User: The target is bacterial ribosomal RNA small subunit methyltransferase A: MTSPRALLTAWNIRAKKQLGQNFLNDPNLARAIVEKAGLNSDDVVLEIGPGLGAITVPAAKAARRVIAVDKDGRIIDLLHTELMAAGIHNVEIREADILRVDLASIHRDASRQLVVMGNLPYNISSQVVVQLIHARRCVDRAVLMLQKEMAQRICAEPGSRDYGRLSVMLGYCAQTQVLMPVRASLFFPAPKIDSTVIGIRFADPPPVRADDEGLLFRVIKAAFGKRRKTLRNALSQSELKLDAATCQRLLTEAQIDPMRRAETLSVPGFVRLSNTIGNHCRLTEKGP

The starting minibinder is: MKEEDLTVNIEIKVRNIEEVAKKYGNGEEVKKKIKELVKKGKKKGIKEAKEEDDLDIIRHVIARFIVKFLKKNGIKVNMKLTVRR

A model of the two together, with the target as the first chain:
Amino acid sequence: MTSPRALLTAWNIRAKKQLGQNFLNDPNLARAIVEKAGLNSDDVVLEIGPGLGAITVPAAKAARRVIAVDKDGRIIDLLHTELMAAGIHNVEIREADILRVDLASIHRDASRQLVVMGNLPYNISSQVVVQLIHARRCVDRAVLMLQKEMAQRICAEPGSRDYGRLSVMLGYCAQTQVLMPVRASLFFPAPKIDSTVIGIRFADPPPVRADDEGLLFRVIKAAFGKRRKTLRNALSQSELKLDAATCQRLLTEAQIDPMRRAETLSVPGFVRLSNTIGNHCRLTEKGP
Amino acid sequence: MKEEDLTVNIEIKVRNIEEVAKKYGNGEEVKKKIKELVKKGKKKGIKEAKEEDDLDIIRHVIARFIVKFLKKNGIKVNMKLTVRR
Repeated sequence: MTSPRALLTAWNIRAKKQLGQNFLNDPNLARAIVEKAGLNSDDVVLEIGPGLGAITVPAAKAARRVIAVDKDGRIIDLLHTELMAAGIHNVEIREADILRVDLASIHRDASRQLVVMGNLPYNISSQVVVQLIHARRCVDRAVLMLQKEMAQRICAEPGSRDYGRLSVMLGYCAQTQVLMPVRASLFFPAPKIDSTVIGIRFADPPPVRADDEGLLFRVIKAAFGKRRKTLRNALSQSELKLDAATCQRLLTEAQIDPMRRAETLSVPGFVRLSNTIGNHCRLTEKGP
Repeated sequence: MKEEDLTVNIEIKVRNIEEVAKKYGNGEEVKKKIKELVKKGKKKGIKEAKEEDDLDIIRHVIARFIVKFLKKNGIKVNMKLTVRR
């Protein structure tokens, strides 16, 4: 079995640090990740960062089709060579920046919700997750390999140190699950931090539906925008254009102690808060 | 290692035939151009890999040079390459 080091050497490629390239070097783990995705022959997979094809090959064997997106054109020819040697013909490789890919276009072409899979580089992992949240009508589920600390943030409960904006956003519209740990030694080059594979399954409609989801996400962003601030102070110092007195009144109306920190507020609490703020904004726009 | 010591089988399907036909002409001219580039890439790849013993690595080195010459000439392909002694 040809190692990632040997393949990269044969292609005269050196992994780029600014692209966060750490190639999975364990076929058994790659198969386990694909098994966790629960693919069947009707599924269309969108793979983010296929690299040298470790996940791509077993995913392509289980699914109807794989659309693999990688920004690094040097890797694409190597990947294509590996897929052809494996007899894999149902993979479409796209040289593109995933953050600029139109997921709705892919969904329309597939005529079904996508299964998203990927070994996400550290530097864009949060942006990809936010992209999936906004495009979730196109996505059935995701199985993502992330740095351990990012996975901890995504899966965090209220009150924990890791609970943050992504925790609340995903808690609103998805169920998240840690699927397995992955040691840094299973990659080439080895990253400094271990990784975690997580599963995300989106819920539509959300269990507790906000009146205005756009406002909800803006309120969440405002609440977490300042560390070590109370909810009153974080909201009043944000782009919501609410002064401190108004924030205190609206928090009290939503049955939230204004002196609490965002880290302690549950997803239903954020929904109540966003609805209360929304009602206020509607009433003040058209004043009597 | 000499070229004669290896059996190299190459199967090619052109993905962008409309673009290639505009640049290089009819199907026979395209086929001739592709054969030329593949032969050039195969020869250079075998020379580059002459000290290599691993057939999978030799295959990848040959593939690299073939893809390089095809890509430089605007030809996109699906290529299956096998190598044996």

Model: Every structure and effect on binding described here comes from a prediction model, not from a laboratory test.

User: The first step puts valine in place of the binder's Ile57, which touches target Thr2 and Ala6, and phenylalanine in place of Arg64, which lies against target Trp11 and hydrogen-bonds to Ala10's backbone. Is predicted binding better?

Model: No, it's far worse, and the model cannot place the binder confidently. A shorter side chain at 57 and a lost hydrogen bond at 64 could both contribute.

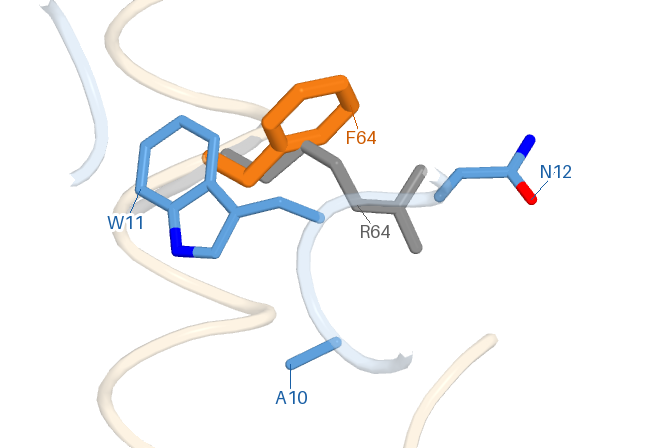
Phenylalanine in place of Arg64, overlaid on the baseline pose near target Ala10, Trp11 and Asn12, with old side chains gray, new ones orange and target residues blue. Here and below, any dashes link polar atoms that lie close in one sampled model; the text follows the consensus of the predictions, so the two can differ.

User: Is a variant with glycine in place of Arg64 and leucine in place of Val77, which has no steady target contact, predicted to bind better?

Model: No, far worse, with no reliable pose. Glycine offers Trp11 no side chain and may loosen the binder's third helix.

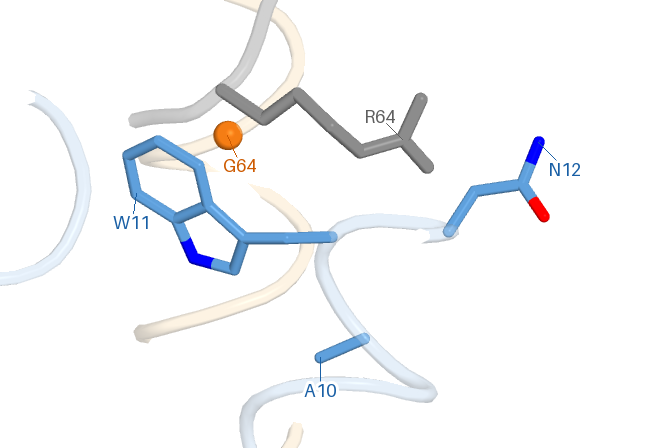
Glycine in place of Arg64, near target Ala10, Trp11 and Asn12.

User: In the binder's second strand, Asn78 hydrogen-bonds to target His80, and Lys80 grazes target Met84. Does serine in place of Asn78, with histidine in place of Lys80, favour predicted binding?

Model: It seems to make little difference. Serine keeps the hydrogen bond and histidine rests on Met84 and Ala85, while binder His60 loses target Thr81. The starting design remains the baseline.

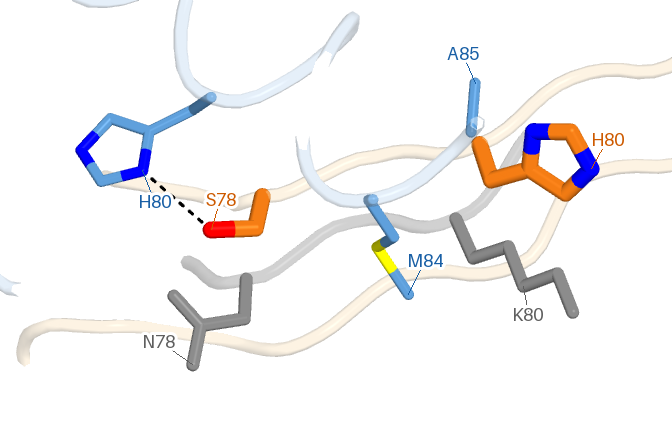
Serine and histidine in place of Asn78 and Lys80, near target His80, Met84 and Ala85.

User: Binder His60 touches target Leu7 and Thr81 and hydrogen-bonds to Trp11 and Glu82. Do phenylalanine in place of His60, tyrosine in place of Arg64 and leucine in place of Ile10, which has no steady contact, make a stronger predicted partner?

Model: Yes, far stronger, and all three enter the baseline. The pose shifts: Phe60 sits against target Leu7, Leu78, Thr81 and Glu82, Tyr64 lies on Trp11, and binder Asn78 meets target His89. This largely nonpolar patch probably suits ring packing better than the former hydrogen bonds, though no single change can claim the gain.

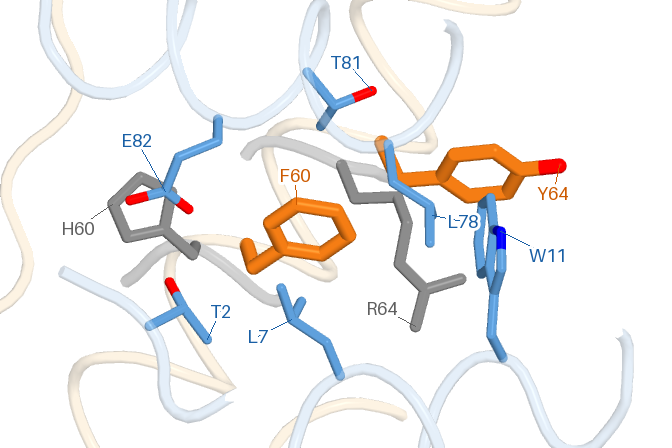
Phenylalanine and tyrosine in place of His60 and Arg64, with the old binder overlaid on the variant's pose, near target Leu7, Trp11 and Leu78.

User: At those same contacts, characterise the predicted outcome of glutamine in place of Phe60, aspartate in place of Tyr64 and serine in place of Asn78.

Model: Greatly impaired binding, with no dependable pose. Replacing both rings with polar groups probably strips away the nonpolar packing.

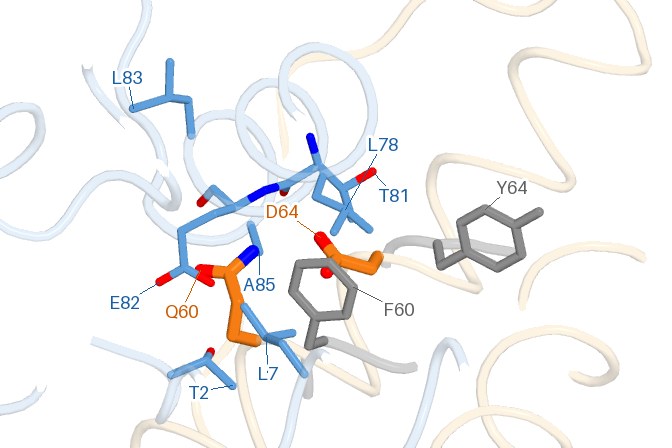
Glutamine and aspartate in place of Phe60 and Tyr64, overlaid on the baseline pose near target Leu7, Leu78 and Thr81.

User: Is predicted binding better with tyrosine in place of Phe60, beside target Leu7 and Leu78, and glutamine in place of Lys50, a loop residue without steady contact?

Model: No, it's far worse. Tyrosine keeps the ring's contacts, adds Trp11 and hydrogen-bonds to Leu78's backbone, so the contacts don't explain the loss. Burying a hydroxyl may be costly, but the loop change could also matter.

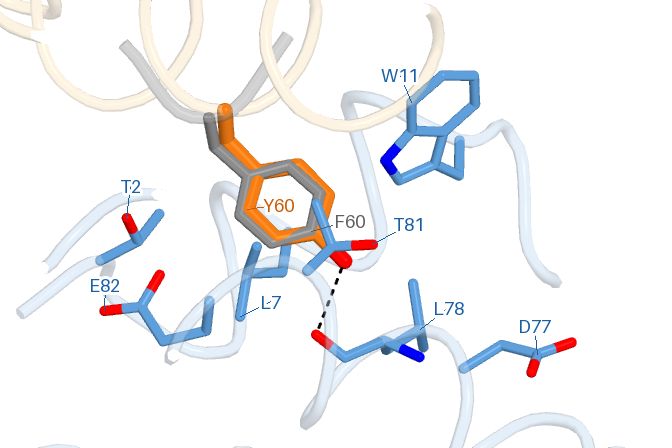
Tyrosine in place of Phe60, near target Leu7, Trp11, Leu78 and Glu82.

User: Take leucine in place of Tyr64, leucine in place of Val77 and arginine in place of Asn78. The old residues meet target Trp11, Met84 (faintly) and His89, respectively. Is this predicted to be the better binder?

Model: No, far worse. Leu64 touches Thr81 instead of Trp11, and although Arg78 still meets His89, binder Met79 loses its backbone hydrogen bond to that histidine. Either loss could be responsible.

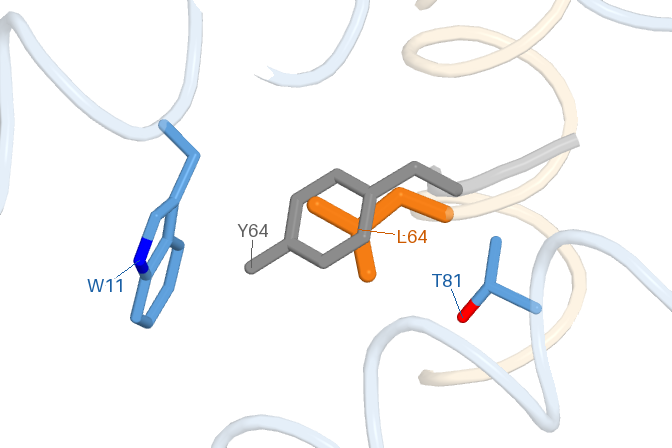
Leucine in place of Tyr64, near target Trp11 and Thr81.

User: Binder Leu81 makes a backbone hydrogen bond with target Ala85. Does isoleucine in place of Leu81, with asparagine in place of the closely packed Phe60, favour predicted binding or disfavour it?

Model: It strongly disfavours it. Ile81 keeps the backbone bond. Asn60 hydrogen-bonds to Trp11 and Glu82 but leaves Leu78 and Thr81, suggesting that polar bonds cannot replace the ring's packing.

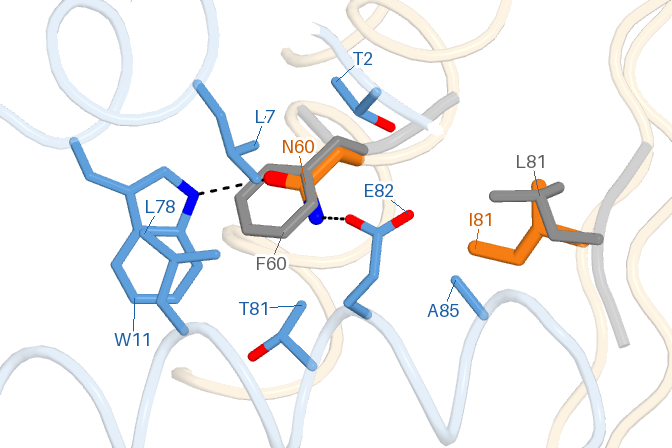
Asparagine and isoleucine in place of Phe60 and Leu81, near target Leu7, Trp11, Glu82 and Ala85.

User: Binder Asn78 and Met79 both meet target His89, and Met79 also rests on Met84. Do aspartate in place of Asn78 and leucine in place of Met79 make a stronger predicted partner?

Model: No, a far weaker one. Asp78 hydrogen-bonds to His89, but Leu79 only brushes Met84 and Ala85, and binder Arg59 loses its salt bridge to target Glu82. Branched leucine may fit less well than flexible methionine.

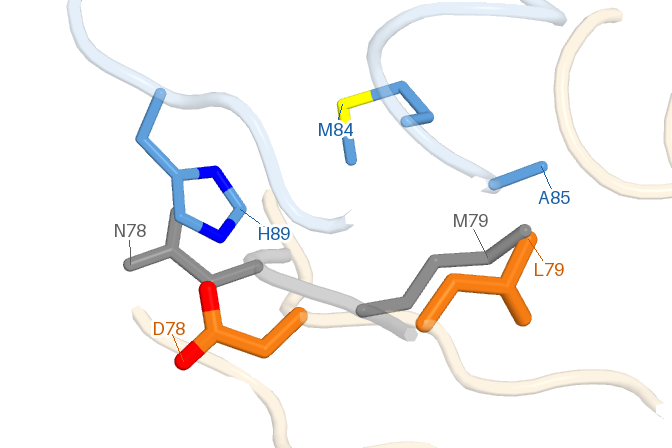
Aspartate and leucine in place of Asn78 and Met79, near target Met84, Ala85 and His89.

User: Characterise the predicted outcome of serine in place of Tyr64 and isoleucine in place of Met79, the residues on target Trp11 and Met84.

Model: Severely impaired binding, with no trustworthy pose. Serine is probably too small to cover Trp11, and isoleucine may lack methionine's reach.

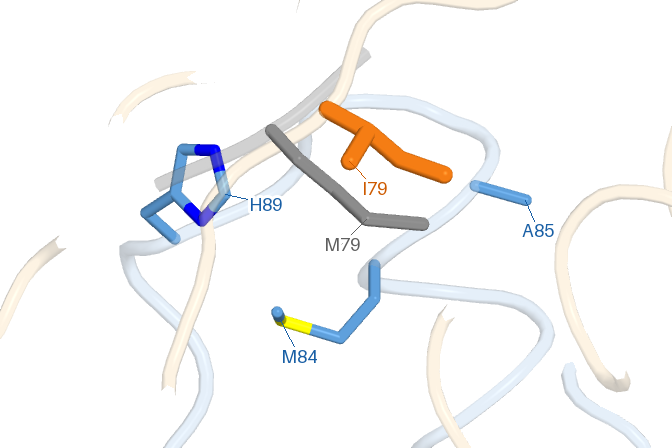
Isoleucine in place of Met79, overlaid on the baseline pose near target Met84, Ala85 and His89.

User: Binder Ile57 now touches target Thr2, Ala6 and Leu7. Is predicted binding better with serine in place of Ile57 and glutamine in place of Tyr64, Trp11's partner?

Model: No, it's far worse, and the placement is uncertain. Both changes put polar groups where nonpolar surfaces met, which likely weakens the packing.

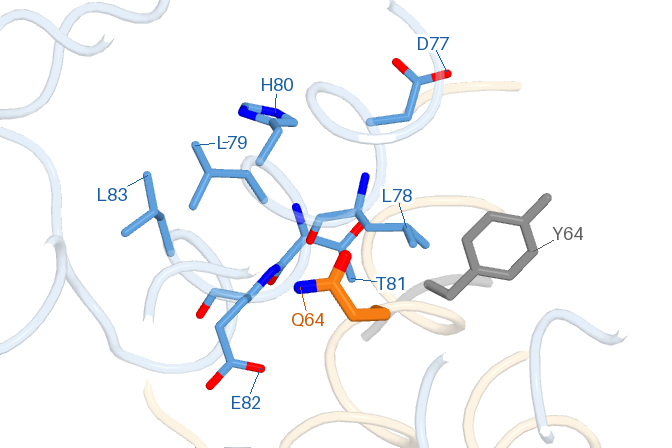
Glutamine in place of Tyr64, overlaid on the baseline pose near target residues Asp77 to Leu83.

User: Is valine in place of that same Ile57, with methionine in place of Lys80, which lies on target Gly87, predicted to bind better?

Model: No, worse. Met80 still meets Gly87, but Val57 keeps only Ala6, losing Thr2 and Leu7. That suggests length matters at 57.

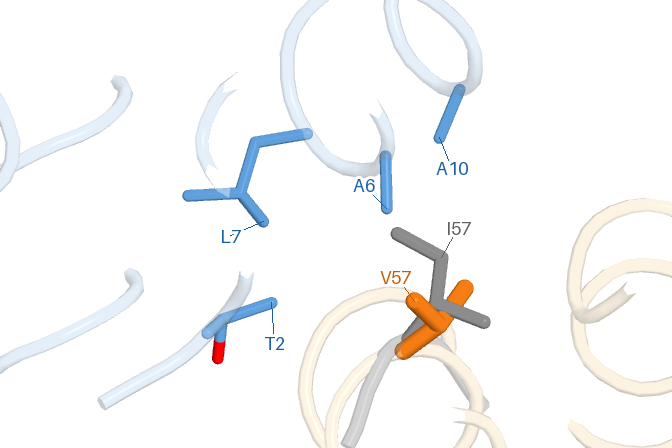
Valine in place of Ile57, near target Thr2, Ala6, Leu7 and Ala10.

User: Does proline in place of Ile17, a first-helix residue without steady contact, favour predicted binding when paired with isoleucine in place of Leu81, the backbone partner of target Ala85?

Model: It does, and both join the baseline. Pro17 makes no steady contact and Ile81 keeps the same bond, so the contacts don't explain the gain. Ile81 being tolerated here does point to Asn60 as the earlier problem.

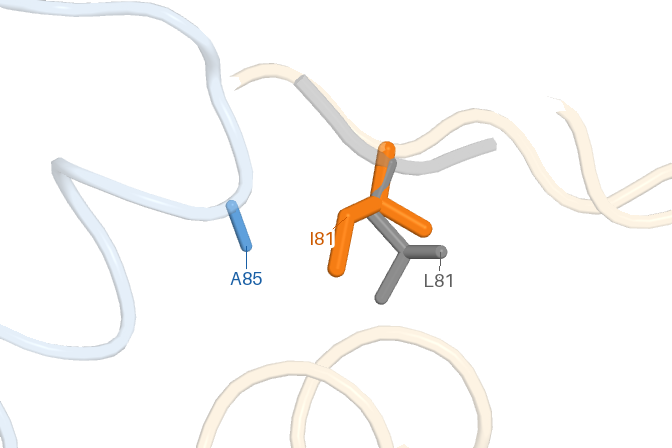
Isoleucine in place of Leu81, near target Ala85.

User: Do alanine in place of Ile57 and valine in place of Phe60 make a stronger predicted partner? The old residues share target Leu7, and Phe60 now reaches Trp11 too.

Model: No, a far weaker one, without a convincing pose. Both replacements are nonpolar but probably too small to fill the space.

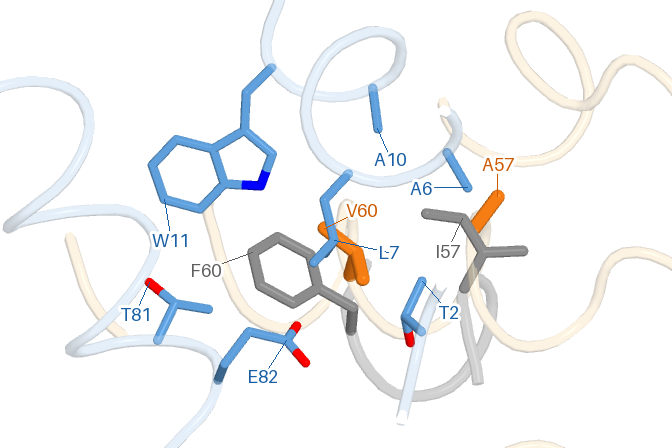
Alanine and valine in place of Ile57 and Phe60, near target Ala6, Leu7, Trp11 and Thr81.

User: Characterise the predicted outcome of valine in place of Tyr64, isoleucine in place of Met79 and tyrosine in place of Lys80. The old residues rest on target Trp11, Met84 and Gly87, respectively.

Model: Greatly impaired binding, and no pose is credible. Losing Tyr64 and Met79 together may again be the cause, so this says little about Tyr80.

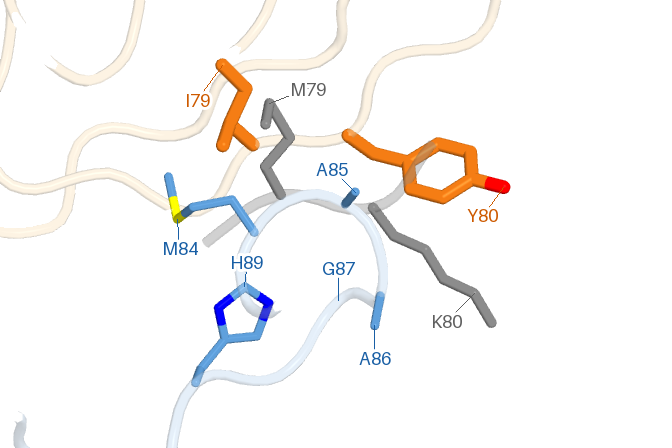
Isoleucine and tyrosine in place of Met79 and Lys80, near target Met84, Gly87 and His89.

User: Is predicted binding better with methionine in place of Ile57, on target Thr2, Ala6 and Leu7, and tyrosine in place of Phe65, which has no steady contact?

Model: Better, yes, and both are kept. Met57 holds the same contacts, Tyr65 has no steady one, and binder Asp56 gains a hydrogen bond to target Met1's backbone. Methionine's flexibility may let the helix settle closer, though Tyr65 could contribute.

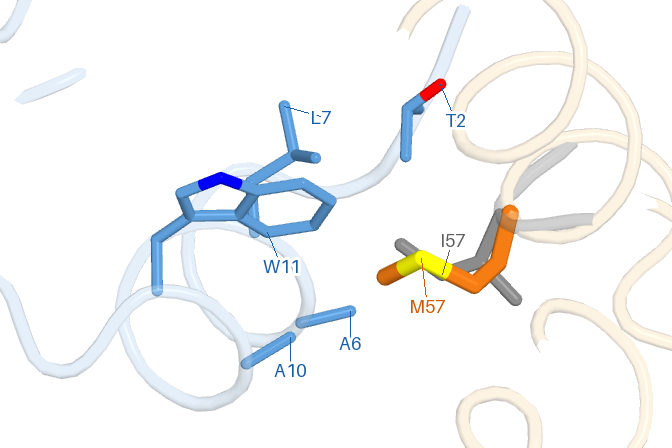
Methionine in place of Ile57, near target Thr2, Ala6, Leu7, Ala10 and Trp11.

User: Which design is best overall?

Model: That one, predicted to bind far better than the start, with a confident interface. It carries Leu10, Pro17, Met57, Phe60, Tyr64, Tyr65 and Ile81: MKEEDLTVNLEIKVRNPEEVAKKYGNGEEVKKKIKELVKKGKKKGIKEAKEEDDLDMIRFVIAYYIVKFLKKNGIKVNMKITVRR

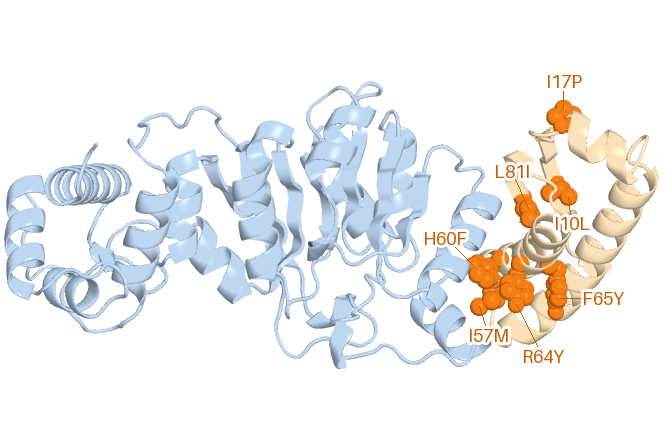
The final complex, with the target pale blue, the binder pale orange and side chains that differ from the start as orange spheres.

User: What does this target want from a binder?

Model: The predictions favour nonpolar packing from the third helix: methionine or isoleucine at 57 against target Thr2, Ala6 and Leu7; phenylalanine at 60 among Leu7, Trp11, Leu78, Thr81 and Glu82; and tyrosine at 64 on Trp11. Around these, binder Asp56 hydrogen-bonds to the target's N-terminus and Arg59 pairs with Glu82. In the second strand, they favour methionine at 79 on target Met84, with backbone hydrogen bonds from binder positions 79 and 81 to His89 and Ala85.

They disfavour short side chains at 57, smaller or more polar ones at 60, replacing Tyr64, and branched ones at 79. An extra hydrogen bond does not by itself improve predicted binding. Because every step combines changes, these preferences for individual positions remain inferences.